Student: The target is a fungal endo-1,4-beta-xylanase: MVSPSLLLGLCAAALASTTDAALTTRQYQSLTSSSTGTDGGYYYSFYTNSDSVTYTNLGGGDYNVTWDGSGSFDFVAGKGWNPGSERTVTYTANYQPDGSGYFALYGWFTDPLVEYYIVESWDGYDPINSGKHLGTVESDHGTYDIVKSRRDNDPSIVGTATFDQYWSVRRTKRTNGTITTKNHFDAWKNANLTLGTFNYQILATESWDGSGEASVSIH

The starting minibinder is: MTSEEAREARAEVRRSARERAESGRPFTERQREALREFRREYGHLLRRRFPGRPGQTEEEYAALLLRPEVRAALRRILADNGLPDPDEAR

Modelled complex:
């Protein structure tokens, strides 16, 4: 049995084919509040505590996010995998921040609970200053500083918790390339950091003030 | 200006802004600059636990940041990371 709403959906798609703006006959989902799910075969996660952030799934491994927040806020948005793994992530991005934020491979381990960043670019605040420097790792034609920091009674994937953060911070910013995650995870283990069980892992845009836009493609 | 002189200037301006935020008077431009500088340096530590609200004024957000429980949380995070307490600069 075919429902009337399916027929209406086909008619709407046909009517949208008349201009360059109508070349996007697919209707992409734009979100303005926190959501997780799957798009184009990729897991996505969008966290925001602001109503001035728009995240749009673009099919495949592609997303766009725009923000024009006033004051102080936070969002973290991107596509990837749940669970994460040791993998190679190849990407291109147009990252245009004007404020404070990160463009990073971002994720969580559990048991122990850990938030992690492999920072490819940033604006406003250099994350190398977040905590204790543990050394460096050479990966994907760049040098990254390894940093460990700690959060106390902070929001997390398991509610309010106290947890460590692991960082690799690329010394030369980039917005396209390949992230060989095994190099970073091995370097963190060699620095006596414990890696638990993978939770989600996304190529993310984060910002906590100002404005900007990012368009990101995972290949 | 040296790094130590910059820290001392920021600490002095933050103390003045605390008094004005508690009084409810609007911030001066100098105090707004100090608040922006503080948020640049420490905002990343507070953004998820103590966010601002949409439409909140700078004075209202500064009053939140000056509450004893927020200041204690910031001091604890800084201590856990081996970072200096901005209110105890010497």
């Amino acid at each position: 049995m075919v429902s009337p709403s399916l027929l209406l959906g086909l008619c709407a798609a046909a009517l949208a084919s008349t201009t360059d703006a109508a070349l996007t006959t697919r209707q992409y989902q734009s979100l303005t509040s926190s959501s997780t799910g799957t798009d184009g075969g990729y897991y996505y996660s969008f966290y925001t505590n602001s109503d001035s952030v728009t995240y749009t799934n673009l099919g495949g491994g592609d997303y766009n996010v725009t923000w024009d927040g006033s004051g102080s806020f936070d969002f973290v948005a991107g596509k990837g995998w749940n669970p994460g793994s040791e993998r190679t992530v190849t990407y291109t991005a147009n990252y245009q921040p004007d404020g404070s934020g990160y463009f990073a491979l971002y994720g969580w381990f559990t048991d122990p609970l850990v938030e992690y960043y492999i920072v490819e670019s940033w604006d406003g605040y250099d994350p190398i200053n977040s905590g204790k420097h543990l050394g460096t790792v050479e990966s994907d034609h760049g040098t990254y500083d390894i940093v460990k920091s700690r959060r106390d009674n902070d929001p997390s994937i398991v509610g309010t918790a106290t947890f460590d953060q692991y960082w690799s911070v690329r010394r030369t910013k980039r917005t396209n390339g390949t992230i060989t995650t095994k190099n970073h995870f091995d370097a963190w283990k060699n620095a006596n950091l414990t890696l638990g069980t993978f939770n989600y892992q996304i190529l993310a845009t984060e910002s906590w003030d100002g404005s900007g836009e990012a368009s990101v493609s995972i290949h | 200006m040296t790094s130590e002189e910059a820290r001392e200037a920021r600490a002095e301006v933050r103390r003045s802004a605390r008094e004005r935020a508690e009084s409810g008077r609007p911030f001066t431009e100098r105090q707004r600059e100090a608040l922006r500088e503080f948020r640049r340096e420490y905002g990343h530590l507070l953004r998820r636990r103590f966010p601002g609200r949409p439409g909140q004024t700078e004075e209202e957000y500064a009053a939140l940041l000056l509450r004893p429980e927020v200041r204690a949380a910031l001091r604890r995070i800084l201590a856990d990371n081996g970072l200096p307490d901005p209110d105890e600069a010497r």

Tutor: All structures and binding effects here are inferred by computation rather than observed.

Student: Binder Leu83, in a loop, grazes target Asn129 and Ser130. Does changing leucine 83 to arginine make binding tighter?

Tutor: No, predicted binding is essentially unchanged. Arginine also brushes target Tyr125 but forms nothing firm. The starting sequence remains the working design.

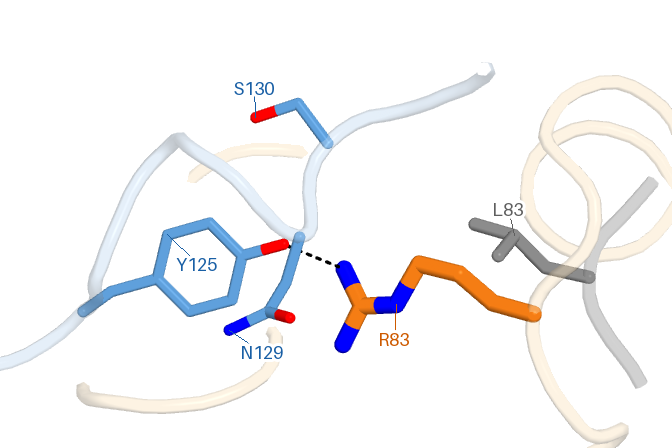
Leucine 83 to arginine near target Tyr125, Asn129 and Ser130, with the old side chain gray, the new orange and target residues blue. The close-ups each come from a single predicted structure, whose polar contacts are dashed; the discussion ignores those that don't recur across predictions.

Student: Binder Arg47, in helix 2, forms salt bridges with target Asp74 and Glu206, packs against Trp208, and hydrogen-bonds to Tyr117 and, through its backbone, Asn49. Is arginine 47 to proline worth synthesizing?

Tutor: No, it is predicted to bind far worse, with no reliable placement on the target. Proline lacks a backbone amide hydrogen and probably distorts the helix.

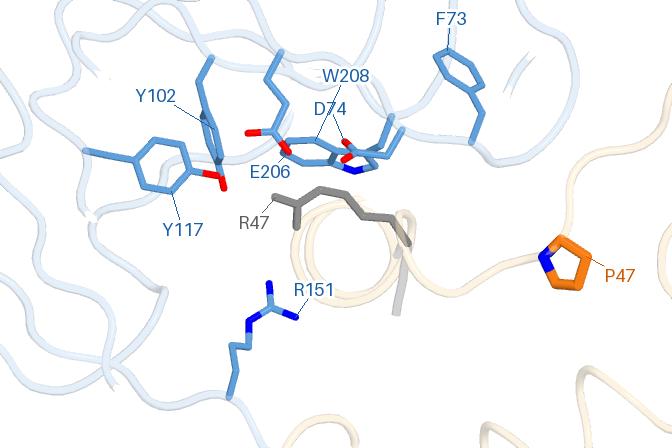
Arginine 47 to proline, overlaid on the earlier pose, near target Asp74, Glu206 and Trp208.

Student: Binder Ile77, in helix 4, lightly touches target Arg150 and Asp152. Does isoleucine 77 to glutamine weaken or strengthen binding?

Tutor: It greatly strengthens predicted binding, and this variant becomes the working design. Glutamine hydrogen-bonds to the target's Asp152 backbone, which isoleucine's hydrocarbon side chain cannot do. That may help seat the binder, whose Arg39 also gains a salt bridge with target Asp209.

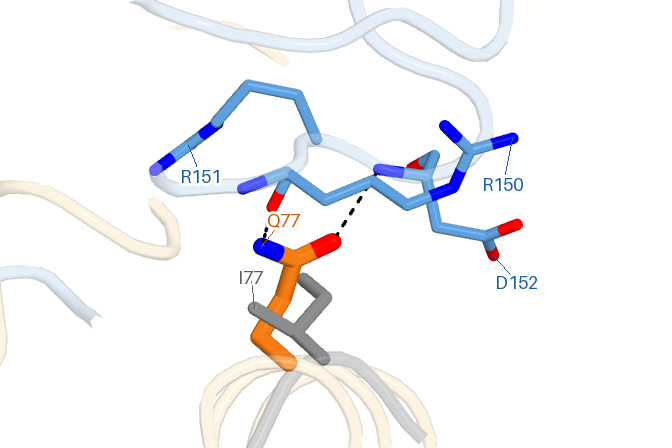
Isoleucine 77 to glutamine beside target Arg150, Arg151 and Asp152.

Student: Binder Leu46, in helix 2, just reaches target Ser72 and Arg151. Does leucine 46 to glutamate lose or gain affinity?

Tutor: It loses predicted affinity. Glutamate finds no stable partner, and neighboring binder Arg47 loses its salt bridges. The new negative charge may be unwelcome near the target's acidic residues.

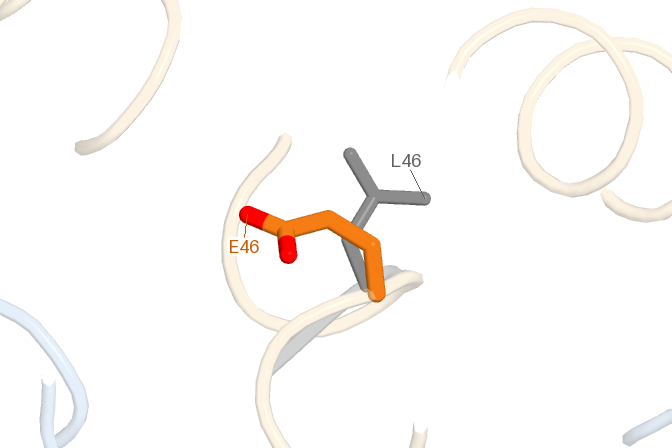
Leucine 46 to glutamate, with no target residue close enough to show.

Student: Binder Asn81, in helix 4, rests against target Ser149 and hydrogen-bonds to the Arg150 backbone. Does asparagine 81 to serine bind more tightly?

Tutor: No, predicted binding is much weaker. Serine keeps both interactions, so the local contacts don't explain it. Farther away, binder Phe50 and Gln56 lose hydrogen bonds to target Ser72 and Ser70, hinting that the shorter side chain shifts the fit.

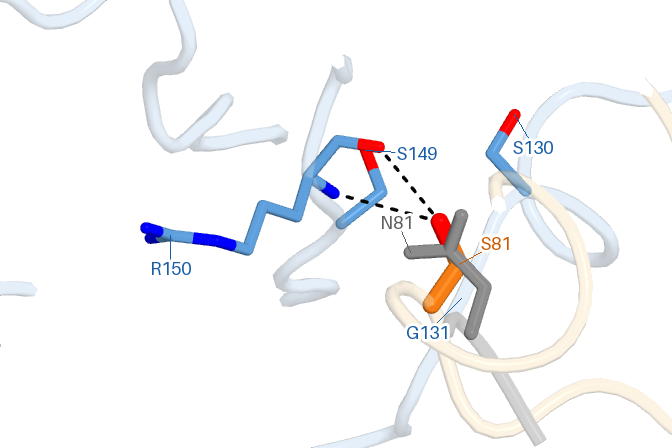
Asparagine 81 to serine near target Ser130, Ser149 and Arg150.

Student: Binder Gly52, in a loop, shares a backbone hydrogen bond with target Ser72. Is glycine 52 to leucine worth making?

Tutor: No, it is expected to bind worse. Leucine keeps that bond and packs against target Gly71 and Ser72, but binder Gln56 loses its hold on target Ser70 and Gly71, and binder Arg49 its salt bridge with target Asp152. The loop may need glycine's smallness or flexibility.

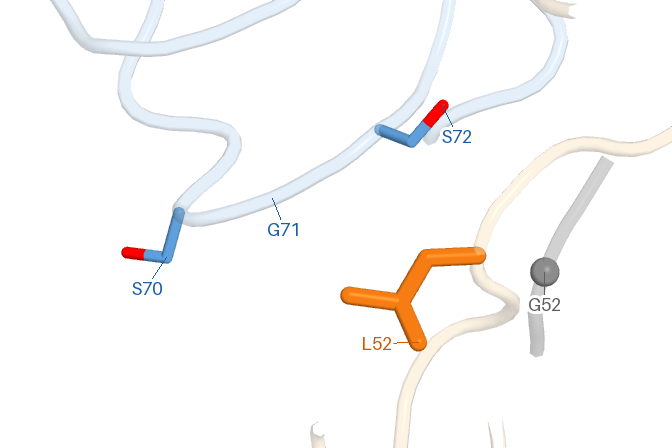
Glycine 52 to leucine beside target Ser70, Gly71 and Ser72.

Student: Binder Arg47 still pairs with target Asp74 and Glu206, close to the like-charged Arg151. Does arginine 47 to glutamate weaken or strengthen binding?

Tutor: Neither; predicted binding holds steady, so the working design stays. Glutamate gives up the salt bridges but keeps the contacts with target Asn49 and Trp208, packs against Phe73 and hydrogen-bonds to its backbone. Positive charge seems dispensable here.

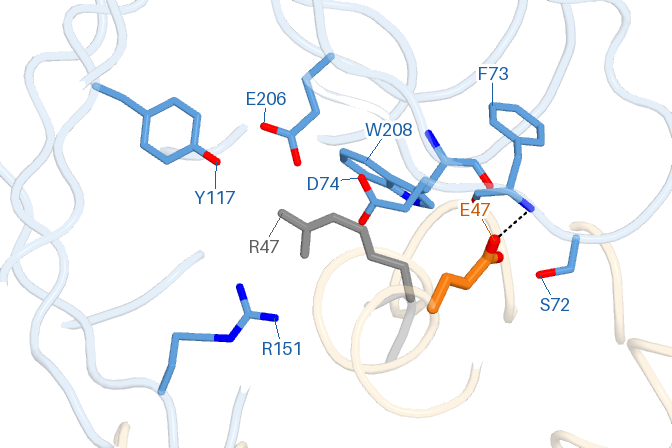
Arginine 47 to glutamate among target Phe73, Asp74, Arg151, Glu206 and Trp208.

Student: Binder Arg49, in helix 2, makes a salt bridge and a hydrogen bond with target Asp152 and leans on Asn153. Does arginine 49 to leucine lose or gain affinity?

Tutor: It loses a great deal of predicted affinity, and no dependable bound arrangement emerges. This polar stretch of the target probably needs a long side chain able to donate hydrogen bonds.

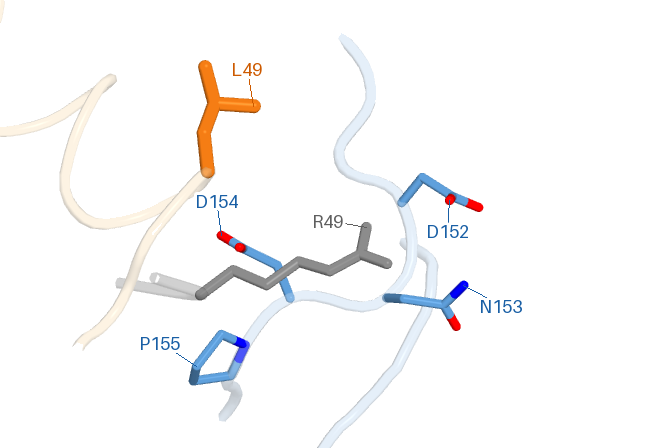
Arginine 49 to leucine, overlaid on the earlier pose, near target Asp152 and Asn153.

Student: Back at binder Asn81, which contacts target Ser149 and Arg150, does asparagine 81 to lysine tighten binding?

Tutor: No, predicted binding is weaker. Lysine reaches instead to target Tyr125, Asn129 and Ser130, and binder Gln77 loses its bond to the target's Asp152 backbone. With shorter and longer replacements both faring worse, asparagine's size and amide seem to suit this spot.

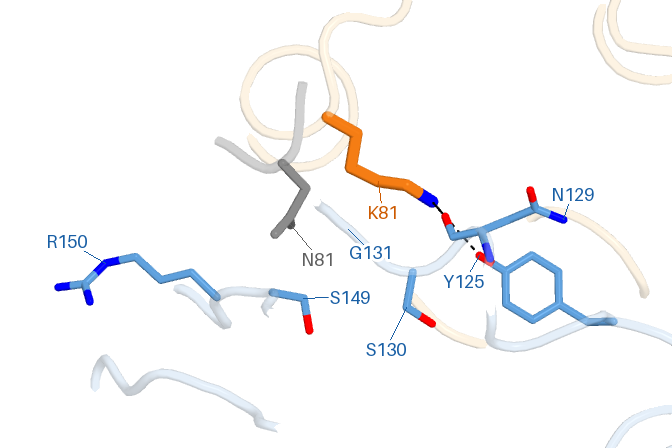
Asparagine 81 to lysine near target Tyr125, Asn129, Ser130, Ser149 and Arg150.

Student: Binder Leu64, in helix 3, skims target Ser72. Is leucine 64 to phenylalanine worth synthesizing for tighter binding?

Tutor: Probably not; predicted binding looks unchanged. The ring packs against that serine, but a small polar residue likely offers it little hydrophobic surface.

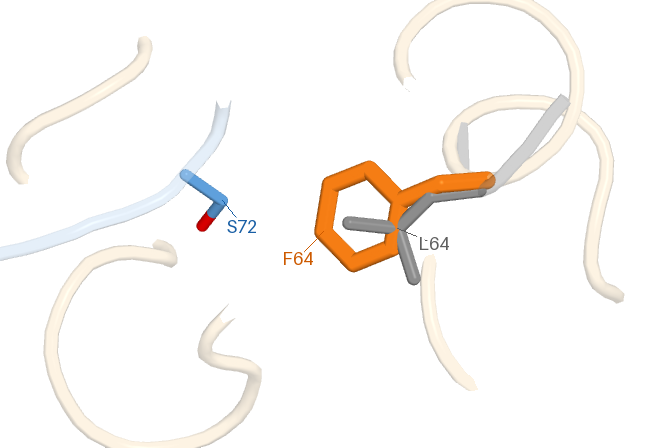
Leucine 64 to phenylalanine beside target Ser72.

Student: Binder Pro51, in the loop after helix 2, sits against target Asn49. Does proline 51 to arginine weaken or strengthen binding?

Tutor: It sharply weakens predicted binding. Arginine hardly reaches that asparagine, binder Arg47 loses its backbone bond to it, and binder Arg39 loses contacts with target Trp208 and Asp209. Proline's rigidity probably holds the loop and nearby helix in place.

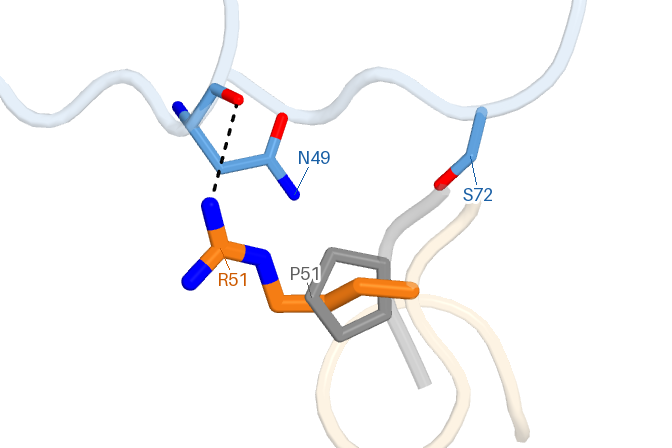
Proline 51 to arginine near target Asn49 and Ser72.

Student: Binder Arg47 lies against target Asp74 and Trp208 and pairs with Asp74 and Glu206. Does arginine 47 to histidine lose or gain affinity?

Tutor: It gains predicted affinity and becomes the working design, keeping Gln77. Histidine retains the backbone bond to target Asn49, packs against Ser72 and Phe73, and hydrogen-bonds to the backbones of Phe73 and Trp208. A compact, mostly neutral ring may fit best between target Arg151 and the acidic residues. The gain comes despite binder Arg49 losing its salt bridge with target Asp152.

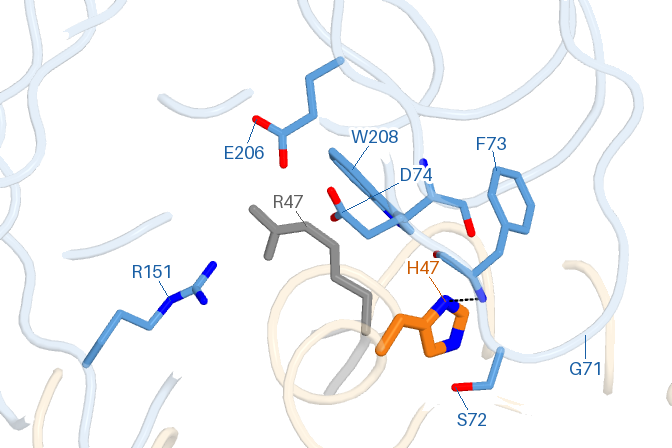
Arginine 47 to histidine among target Ser72, Phe73, Asp74, Arg151 and Trp208.

Student: Binder Gln56, in a loop, now hydrogen-bonds to the target's Ser72 backbone. Does glutamine 56 to methionine bind more tightly?

Tutor: No, computed binding is about the same. Methionine packs against target Gly71 and bonds through its backbone to Ser70, apparently an even trade.

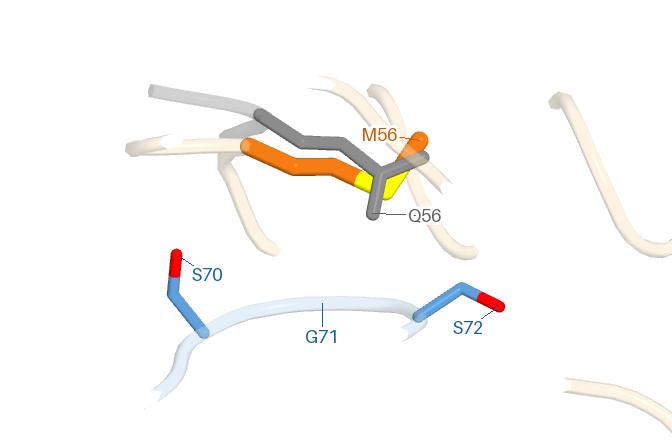
Glutamine 56 to methionine beside target Ser70, Gly71 and Ser72.

Student: Binder Arg48, in helix 2, forms salt bridges with target Asp74, Glu115 and Glu206, hydrogen-bonds to Tyr117 and packs against Tyr47 and Pro155. Is arginine 48 to lysine worth making?

Tutor: Probably not; predicted binding stays level. Lysine makes fewer contacts but still pairs with both target glutamates and touches Asp74 and Pro155. Either long, positive side chain seems to satisfy this acidic pocket.

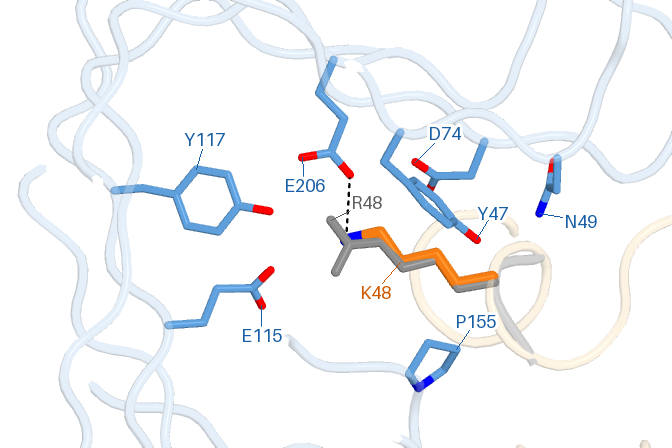
Arginine 48 to lysine among target Asp74, Glu115, Tyr117, Pro155 and Glu206.

Student: Binder Glu41, in helix 2, rests on target Tyr125. Does glutamate 41 to serine weaken or strengthen binding?

Tutor: Neither, in the prediction. Serine only grazes the tyrosine, suggesting that this packing contributes little.

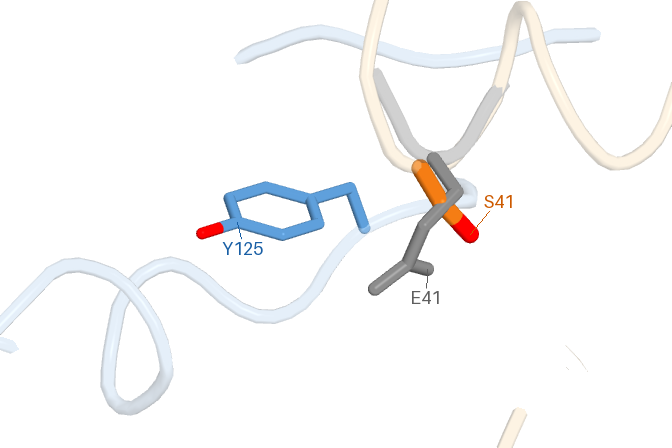
Glutamate 41 to serine beside target Tyr125.

Student: Binder Leu64 has only its light touch on target Ser72. Does leucine 64 to arginine lose or gain affinity?

Tutor: It loses predicted affinity. Arginine makes no lasting contact, and binder Gln56 loses its bond to that serine. Since phenylalanine is tolerated, a hydrophobic residue here may support the binder's own structure.

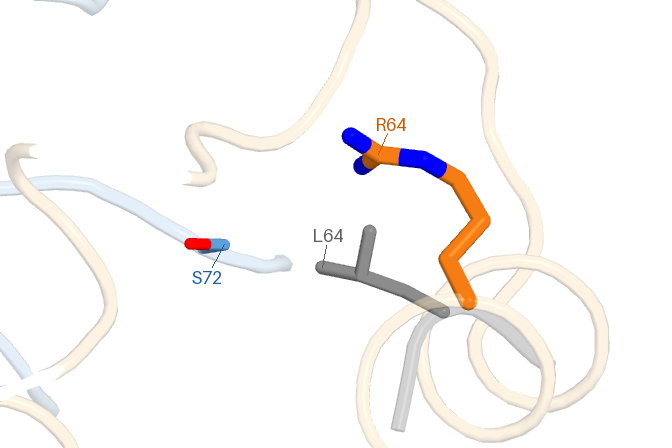
Leucine 64 to arginine near target Ser72.

Student: Returning to binder Glu41, against target Tyr125, does glutamate 41 to leucine tighten binding?

Tutor: No, predicted binding is essentially unchanged. Like serine, leucine merely brushes the ring, so neither charge nor size seems to matter much here.

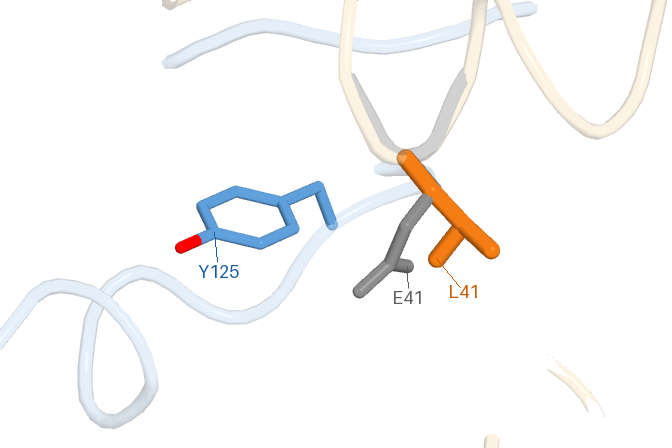
Glutamate 41 to leucine beside target Tyr125.

Student: Which design is best overall?

Tutor: The one carrying isoleucine 77 to glutamine and arginine 47 to histidine, predicted to bind far better than the start: MTSEEAREARAEVRRSARERAESGRPFTERQREALREFRREYGHLLHRRFPGRPGQTEEEYAALLLRPEVRAALRRQLADNGLPDPDEAR

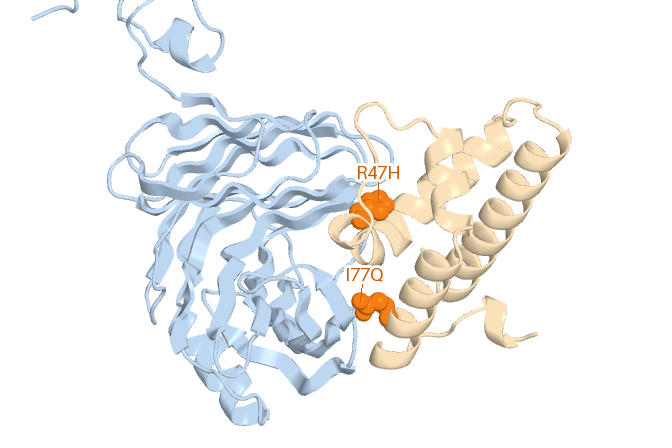
The final complex, with the target pale blue, the binder pale orange and the changed side chains as orange spheres.

Student: What does this target want from a binder?

Tutor: The predictions favor a largely polar interface with hydrogen bonds to the target's backbone. In binder helix 2, they favor histidine at 47 by target Phe73 and Trp208, arginine or lysine at 48 facing Glu115 and Glu206, and arginine over leucine at 49 by Asn153. Binder Arg39 and Arg40 also pair with target Asp209, and binder His44 packs against target Tyr125 and Trp208, though no variant tests those positions.

In binder helix 4, they favor amides, Gln77 and Asn81, bonding to the backbone of target Asp152 and Arg150. Near target Asn49 and Ser72, they favor keeping binder Pro51 and Gly52, with a hydrophobic residue at 64. Binder positions 41, 56 and 83 tolerate the changes tried, without gain.

They argue against proline at binder position 47, glutamate at 46, arginine at 51 or 64, bulk at 52, and a shorter or longer side chain at 81.